# Shaping a minibinder against a DNA repair methyltransferase

The binder covers a surface built from exposed strand edges and neighbouring helices, where hydrophobic side chains lie among charged ones. This surface belongs to the target, a methylated-DNA--[protein]-cysteine S-methyltransferase from Pseudomonadota.

Target sequence: MSPLGALSVGSTARGLCHVGFGGAADLRKEVLKVRPRAVIVEDGDRARACLKEILALLEDPRRPYEGPLDILGTGFQTAVWTALRDIPAGERRTYSDLARHVGAPTAVRAVAGACAANRLAVVIPCHRVVRSTGDISGYRWGRSVKAALLAREAR

The 83-residue binder meets it mainly through two strands, the loop between them and its second helix.

Starting sequence: DDDDDDDDDDDDDRIVLYPALTYKARRVGGNDKDVFVYFLSVDGSKGKLRVRTDLSPDEIIALIARRFLELLDRLDERERRRR

The two are predicted to dock like this:
């Protein structure tokens, strides 16, 4: 087994479009699945500033992210992701809270699906959503990462 | 009649991928005060981070993030000099 930790980012001319706790090969596959005609280039200079912002957020989660974003999703996904961005570091919401917030109080599974489809780890803080029981639930990039992010933000 | 929808020419985005930050931990030591040594890599730059095994995950993620910021700063400095 290869439990290597990794962090990868991708951006368009319009802004940051992918952030994941995974390797560049995995991110490439995810990008092409969402944007099948994308032309992928490797260029460290411009993406490096975005990567530094993500690392700064990992170090100090109360820091605002002020960079441009290029988020591609359905109208429902976008509504959920927008609501996620309003959850402050140190706070949590339940999936039911989000379902009510976006006007779909019975769509808890669909909200959880939108959270799992999040393409921007940390910047869209889906790790701040937990079950009403207090169980932190799953995380696209692993429960241990979610737990660490939540513990960091509790300080 | 078929209105052939034109190609989505504006869907051809150039996406800049940054080489992944990677880190791997190895437990090192021969007593109860073992440490994790994290081997960090980004864009050809390498670093190490030694942490006590009793640090919490939130402390470790912050230390890893800071060390990568230091590595990226060195990469930026080299690029600035090449200019």
């Amino acid at each position: 087994m290869s439990p290597l930790g990794a962090l990868s980012v991708g951006s368009t001319a319009r802004g940051l479009c992918h952030v994941g706790f995974g390797g560049a090969a995995d991110l490439r596959k995810e990008v092409l699945k969402v944007r099948p005609r994308a032309v992928i280039v490797e260029d460290g200079d411009r993406a490096r500033a975005c990567l530094k912002e993500i690392l700064a957020l990992l170090e100090d989660p109360r820091r605002p992210y002020e960079g441009p974003l290029d988020i591609l999703g359905t109208g429902f996904q976008t509504a959920v992701w927008t609501a996620l961005r309003d959850i402050p570091a140190g706070e949590r919401r339940t999936y039911s809270d989000l379902a009510r917030h976006v006007g779909a109080p019975t769509a808890v599974r669909a909200v959880a699906g939108a959270c799992a489809a999040n393409r921007l780890a940390v910047v869209i803080p889906c790790h701040r959503v937990v079950r009403s029981t207090g169980d932190i639930s799953g995380y696209r990039w692993g429960r241990s990462v979610k737990a660490a992010l939540l513990a960091r933000e509790a300080r | 009649d078929d209105d052939d929808d034109d190609d989505d020419d504006d869907d051809d985005d150039r996406i800049v991928l940054y080489p992944a930050l990677t880190y791997k931990a190895r437990r090192v030591g021969g007593n109860d005060k073992d440490v994790f040594v994290y081997f960090l890599s980004v864009d050809g730059s390498k670093g190490k981070l030694r942490v006590r095994t009793d640090l919490s995950p939130d402390e470790i993620i912050a230390l890893i993030a800071r060390r990568f910021l230091e590595l990226l700063d060195r990469l930026d400095e080299r690029e600035r000099r090449r200019r």

Both the structures and the binding verdicts drawn from them are computed, not measured. Each variant changes the template, meaning the best binder so far, and is judged against it.

## Variant 1: R14K + P57F + L69H

Binder R14, in the first strand, rests against target V41. In the second helix, P57 touches target A148, and L69 lies on target K52 and L55.

With these changes, predicted binding appears greatly diminished, and the template stands. No reliable bound arrangement emerges. Polar histidine may be a poor cover for target L55, but any of the three changes could be responsible.

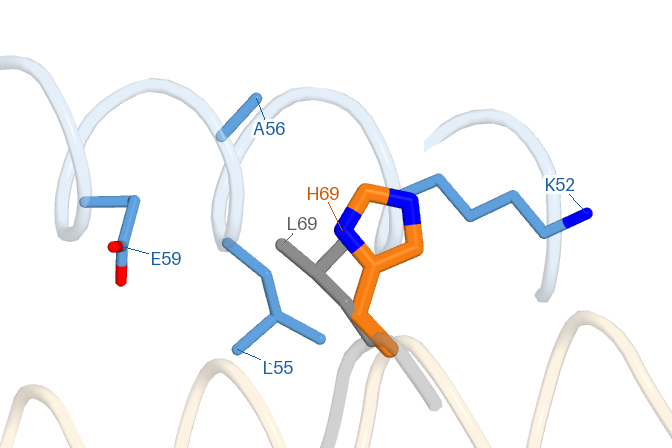
L69H, with the old side chain gray, the new one orange and target K52, L55, A56 and E59 blue. The close-ups each come from a single predicted structure, whose polar contacts are dashed; the text follows the consensus of the predictions, so the two can differ.

## Variant 2: I15A + L21R + R66E

Binder I15 nestles among target T12, C17, V31, R35 and A38. Second-strand L21 touches target L7, L51 and L55, while helical R66 forms a salt bridge with target E59.

This set falls far below the template in the prediction and is dropped. The binder cannot be placed with confidence. Plausibly, arginine brings charge into a leucine patch, glutamate repels target E59, and alanine leaves a gap.

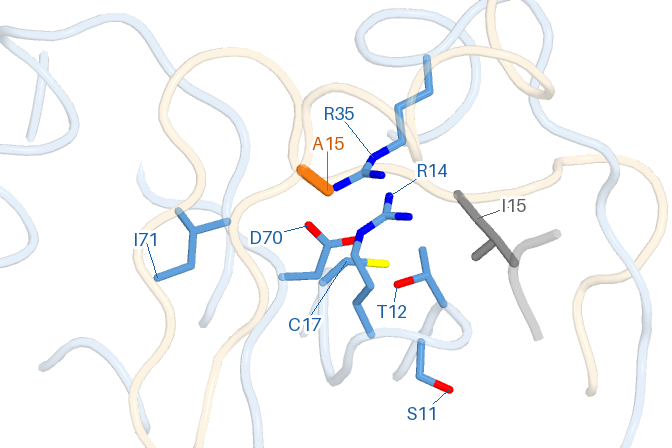
I15A, laid onto the earlier design's pose, near target T12, C17 and R35.

## Variant 3: D7Q + L21I + I61F

Binder D7, in the first helix, has no lasting partner. L21 sits on the target's leucine patch, and second-helix I61 grazes target L58 and L149.

On balance, the modelled variant looks like a draw, so the template stays. I21 keeps target L7 but loses L51 and L55, while F61 reaches target L4, F21, L58 and L149. Loss and gain may cancel.

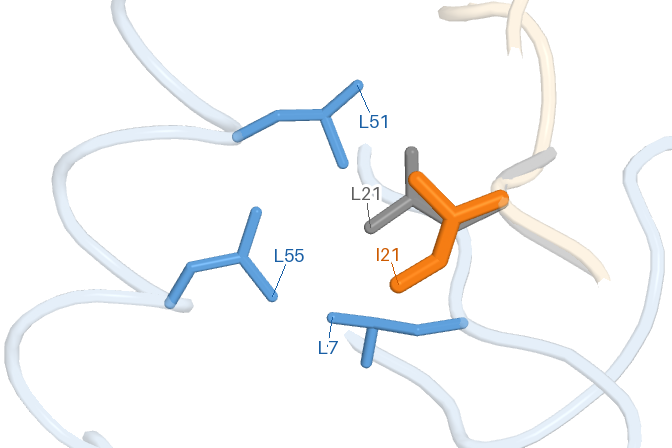
L21I beside target L7, L51 and L55.

## Variant 4: L72T

Binder L72, in the second helix, fits against target R48, L51 and K52.

With L72T, the predicted hold loosens sharply, and leucine is retained. No dependable complex is found. Threonine is shorter, more polar and less suited to a helix, so it probably cannot cover target L51 and the hydrocarbon stems of the charged neighbours.

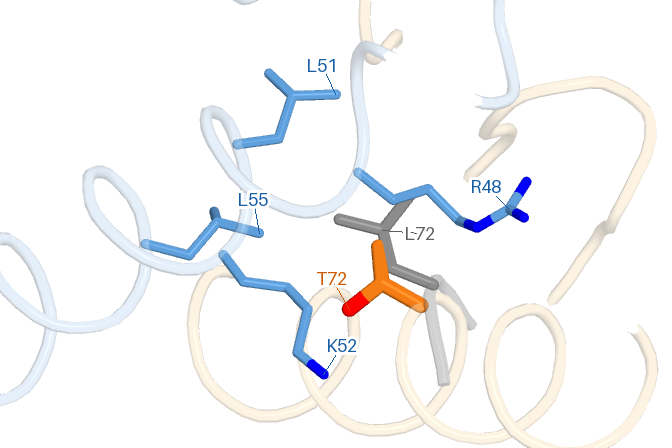
L72T facing target R48, L51, K52 and L55.

## Variant 5: D73E

Binder D73, next along the helix, forms a salt bridge with target K52.

Adding D73E is expected to make little difference to binding, and it is not kept. Glutamate forms the same bridge, suggesting that the flexible lysine accommodates either length of acid.

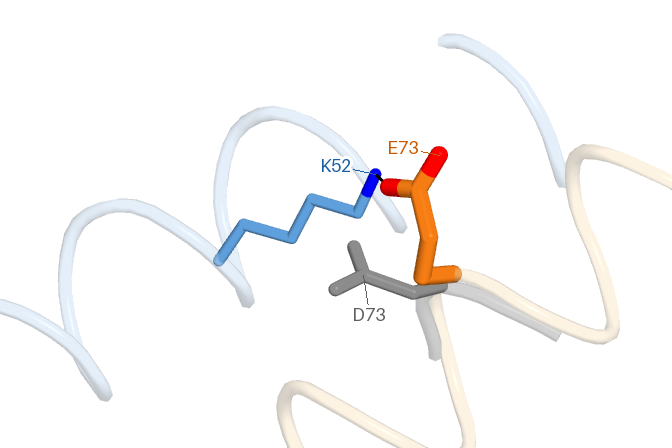
D73E beside target K52.

## Variant 6: E79D

Binder E79, late in the second helix, lies near the like charge of target D45.

In the presence of E79D, predicted binding appears enhanced, and this variant becomes the template. Aspartate remains near target D45 but adds a salt bridge to target R48. The shorter side chain seems to position its charge more usefully.

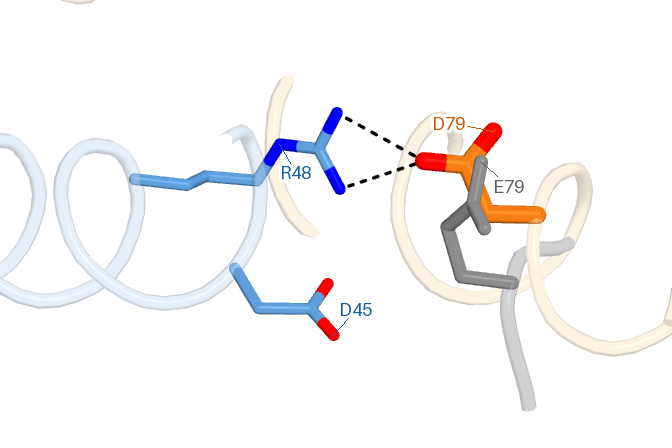
E79D with target D45 and R48.

## Variant 7: D9E + L75Q + D76N

Binder D9, in the first helix, makes no steady contact. In the second, L75 leans on target R48, and D76 bridges to target R48 and K52.

The computed result trails the template badly, and the set is discarded. E9 stays free and Q75 still touches target R48, but N76 offers it only a hydrogen bond, while binder Y18 loses its bond to that arginine. Losing the salt bridges is a likely cause, though it is not isolated.

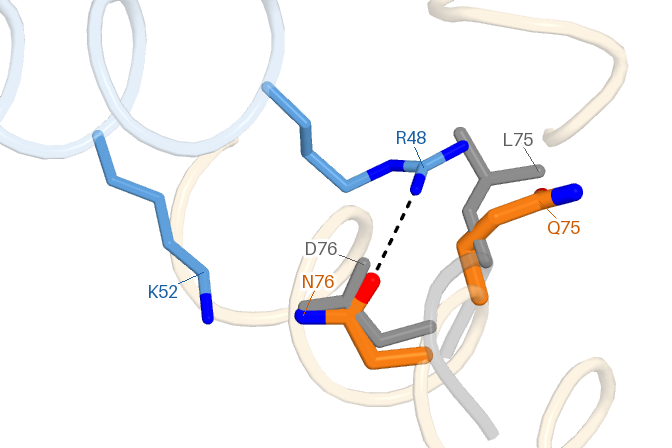
L75Q + D76N opposite target R48 and K52.

## Variant 8: D13Y + V16I + I64Y

Binder D13, ending the first helix, forms salt bridges with target R14 and R35. First-strand V16 pairs its backbone with target S11 and touches target D43 and A47. Helical I64 has no regular partner.

The prediction looks like a long step backward, and the template remains. Without a credible complex, contacts cannot explain why. The lost charge and the added bulk are both candidates.

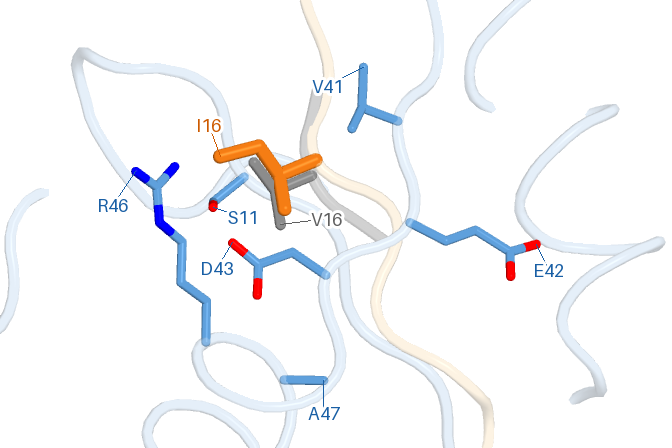
V16I near target S11, V41, D43 and A47.

## Variant 9: L21W + Y23L + Y38H

Binder L21 covers the leucine patch, and its strand neighbour Y23 lies along target S2, L4 and G5. Third-strand Y38 also touches target S2.

Here the modelled grip slackens greatly, so nothing is carried forward. W21 only brushes the target and loses its backbone bond to target L7. L23 keeps only target G5, and H38 disengages. Tryptophan may be too bulky at position 21, and leucine too small at 23.

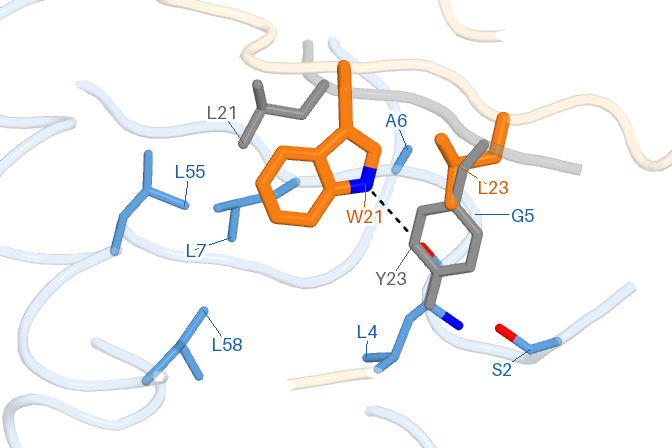
L21W + Y23L with target S2, L4, G5, L7 and L55.

## Variant 10: I15V + Y23W + F36L

Binder I15 touches target T12, V31, R35 and A38. Y23 packs and hydrogen-bonds along the target's N-terminus, while third-strand F36 makes no consistent contact.

These changes are predicted to tighten binding, and all enter the template. V15 keeps target V31 and its backbone bonds to target V39 and V41. W23 spreads over target M1, G5, A6 and L7, and L36 remains uninvolved. Binder Y18 gains target contacts at V9, S11 and C50, although D13 loses its salt bridges. The broad indole ring may supply the benefit, but credit belongs to the set.

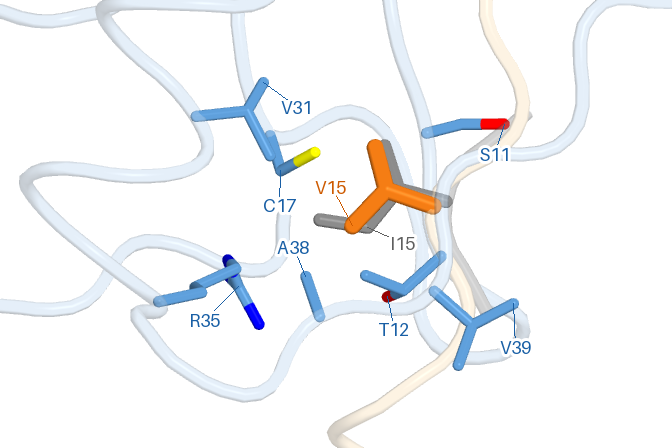
I15V among target T12, V31, R35, A38 and V39.

## Variant 11: V16E

In this template, binder V16 contributes only backbone pairing with target S11.

With glutamate present, predicted binding appears unaffected, and valine stays. E16 keeps the pairing, forms a salt bridge with target R46 and hydrogen-bonds to the backbone of target R46 and A47. Binder Y18, however, trades its recently gained contacts for target D43 and R48, which may offset the advantage.

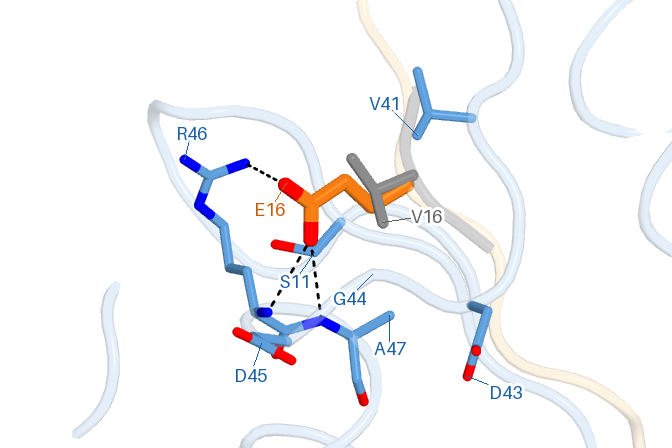
V16E beside target S11, G44, R46 and A47.

## Variant 12: P19I + I60E + A65R

Binder loop residue P19 touches target G44. In the second helix, I60 meets target M1, and A65 faces target L55 and E59.

This set is computed to underperform the template by a wide margin and is set aside. Its placement on the target is uncertain. Arginine may crowd the space between the helices, though a looser loop or a charge beside target M1 could also matter.

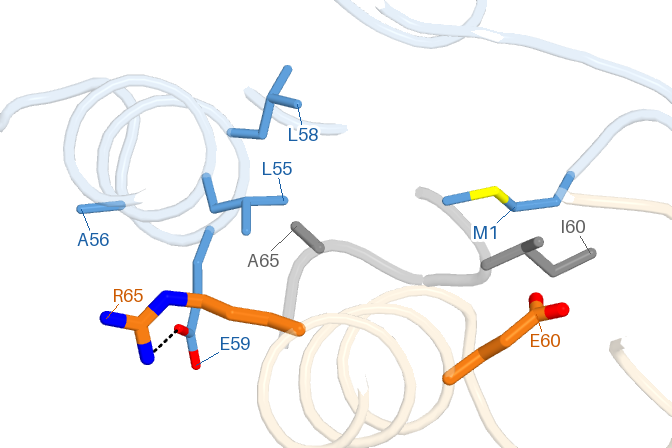
I60E + A65R with target M1, L55, L58 and E59.

## Variant 13: L21F + W23V + I60Y

Binder L21 occupies the leucine patch, W23 covers the target's N-terminal stretch, and I60 touches target M1.

As modelled, this variant looks like a major setback, leaving the template in place. F21 preserves leucine's contacts and Y60 shifts to target S2 and P3, but V23 retains only target G5. As in variant 9, removing the aromatic ring at position 23 is a plausible cause, though neither variant tests it alone.

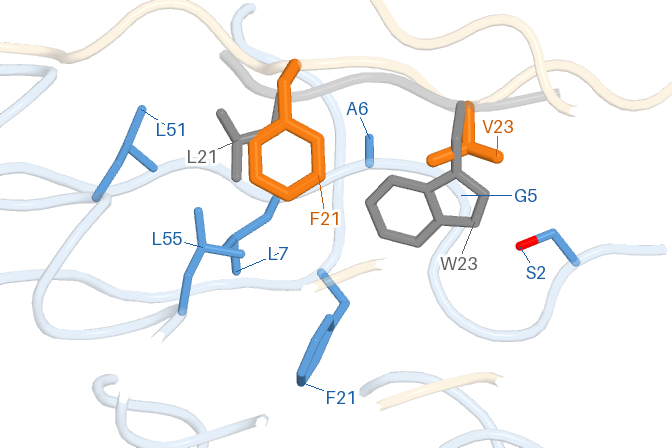
L21F + W23V against target G5, A6, L7, L51 and L55.

## Variant 14: K24Y

Binder K24, in the second strand, rests on target L4.

With K24Y, the predicted hold is essentially unchanged, and lysine remains. Tyrosine merely skims target S2, while binder V16 picks up target D43. The lysine's contact therefore seems dispensable.

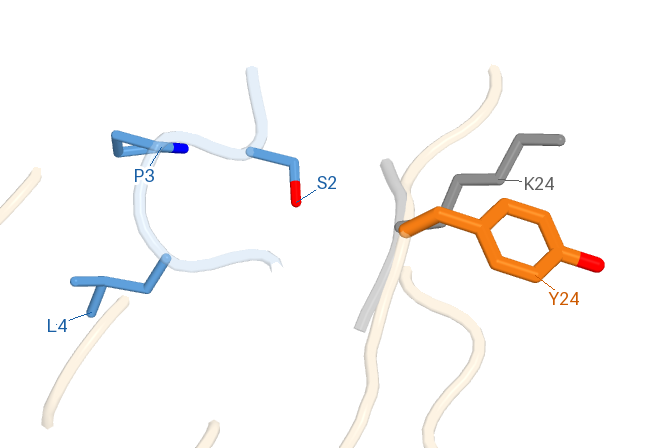
K24Y near target S2, P3 and L4.

## Variant 15: L17F + I61L + L72I

Binder L17, in the first strand, contacts target L27, R28 and I40. I61 touches target M1 and L58, and L72 meets target R48, L51 and K52.

Adding these changes is expected to weaken binding, so they are not adopted. L61 and I72 keep the same partners. F17 trades target R28 for V41 and E42, and adjacent binder Y18 loses its hydrogen bonds to target V9 and S11. The larger ring may displace the loop, or branching near the backbone at position 72 may hurt, as it might with threonine.

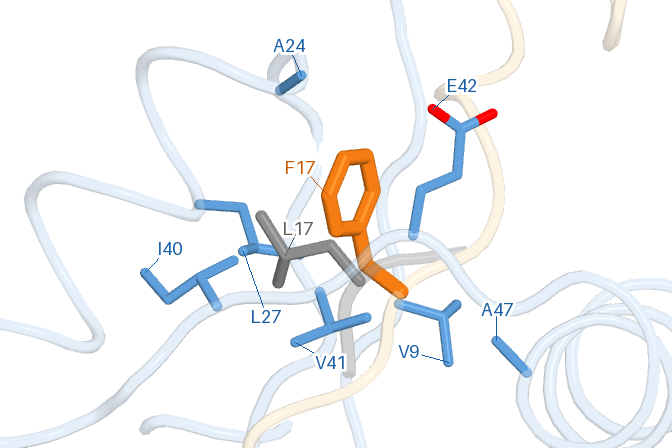
L17F among target V9, L27, I40, V41 and E42.

## Variant 16: R82H

Binder R82, near the C-terminus, has no persistent contact with the target.

In the presence of R82H, computed binding appears much the same, and the template is retained. Histidine finds no partner either, so this position probably lies outside the working interface.

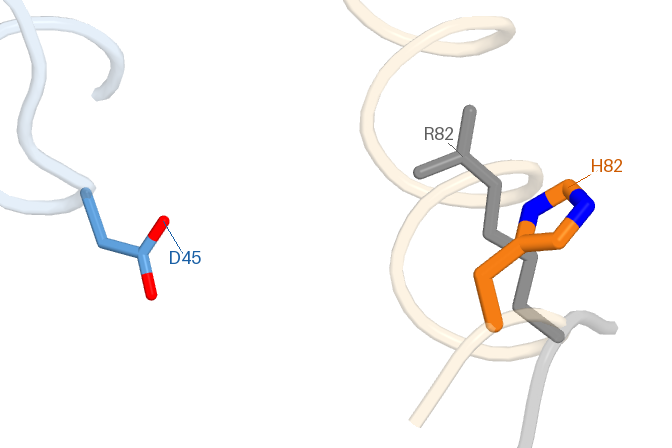
R82H with target D45.

## Variant 17: Y18H + A20P + L21A

Binder loop residue Y18 contacts target V9, S11, C50 and L51. A20 lightly touches target L7, S8 and A24, and L21 covers the leucine patch.

This set outperforms the template in the prediction and replaces it. H18 keeps the backbone bond to target V9 and touches target A47, while P20 settles on target A24. A21 gives up leucine's packing but stays paired with target L7. Proline may stiffen the loop while smaller side chains ease strand pairing, although their contributions cannot be separated.

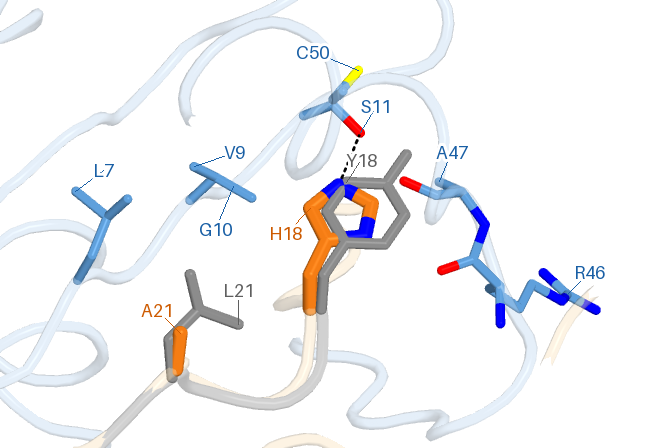
Y18H + L21A near target L7, V9, S11, A47 and C50.

## Variant 18: V16E

Binder V16 now touches target R46 as well as pairing with target S11.

The modelled variant looks like a wash, and valine is kept. E16 again forms a salt bridge with target R46 and bonds to the nearby backbone. Since two templates give the same result, these polar contacts may only repay the cost of stripping water from the carboxylate.

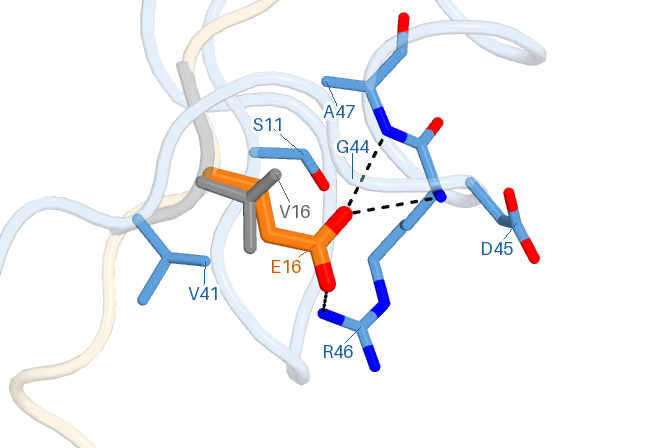
V16E with target S11, G44, R46 and A47.

## What the target wants from a binder

The best design is variant 17, predicted to bind far better than the start. It carries I15V + Y18H + A20P + L21A + Y23W + F36L + E79D.

Final sequence: DDDDDDDDDDDDDRVVLHPPATWKARRVGGNDKDVLVYFLSVDGSKGKLRVRTDLSPDEIIALIARRFLELLDRLDERDRRRR

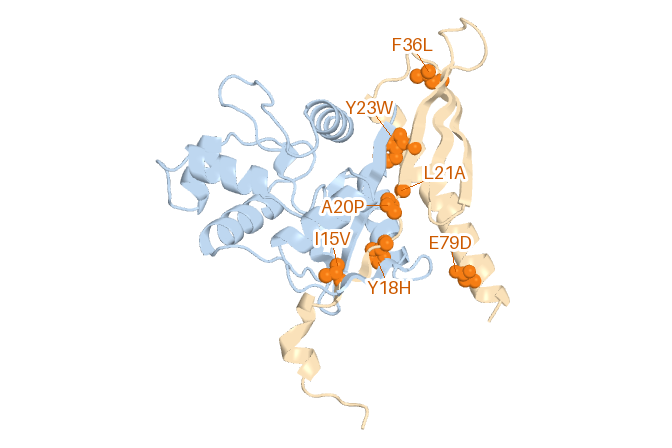
The final complex, with the target pale blue, the binder pale orange and side chains that differ from the start as orange spheres.

The predictions favor backbone pairing with the target's strands through binder positions 15 to 18, 21 and 23. Modest side chains serve along much of this stretch: valine at 15, leucine at 17, histidine at 18, proline at 20 and alanine at 21. Position 23 seems to want a large aromatic ring over the target's N-terminus. These preferences all come from grouped changes.

On the binder's second helix, the predictions favor hydrophobic A65, F68, L69 and L72 against the target helix bearing L51 and L55, with the clearest evidence for leucine at 72. Acids at binder positions 73, 76 and 79 complement target R48 and K52. Either acid serves at 73, while aspartate is preferred at 79.

The predictions disfavor threonine at 72 and, less certainly, a neutral residue at 76, bulk or charge at 21 and 65, and loss of the ring at 23. Extra contacts alone, as V16E shows, need not improve predicted binding.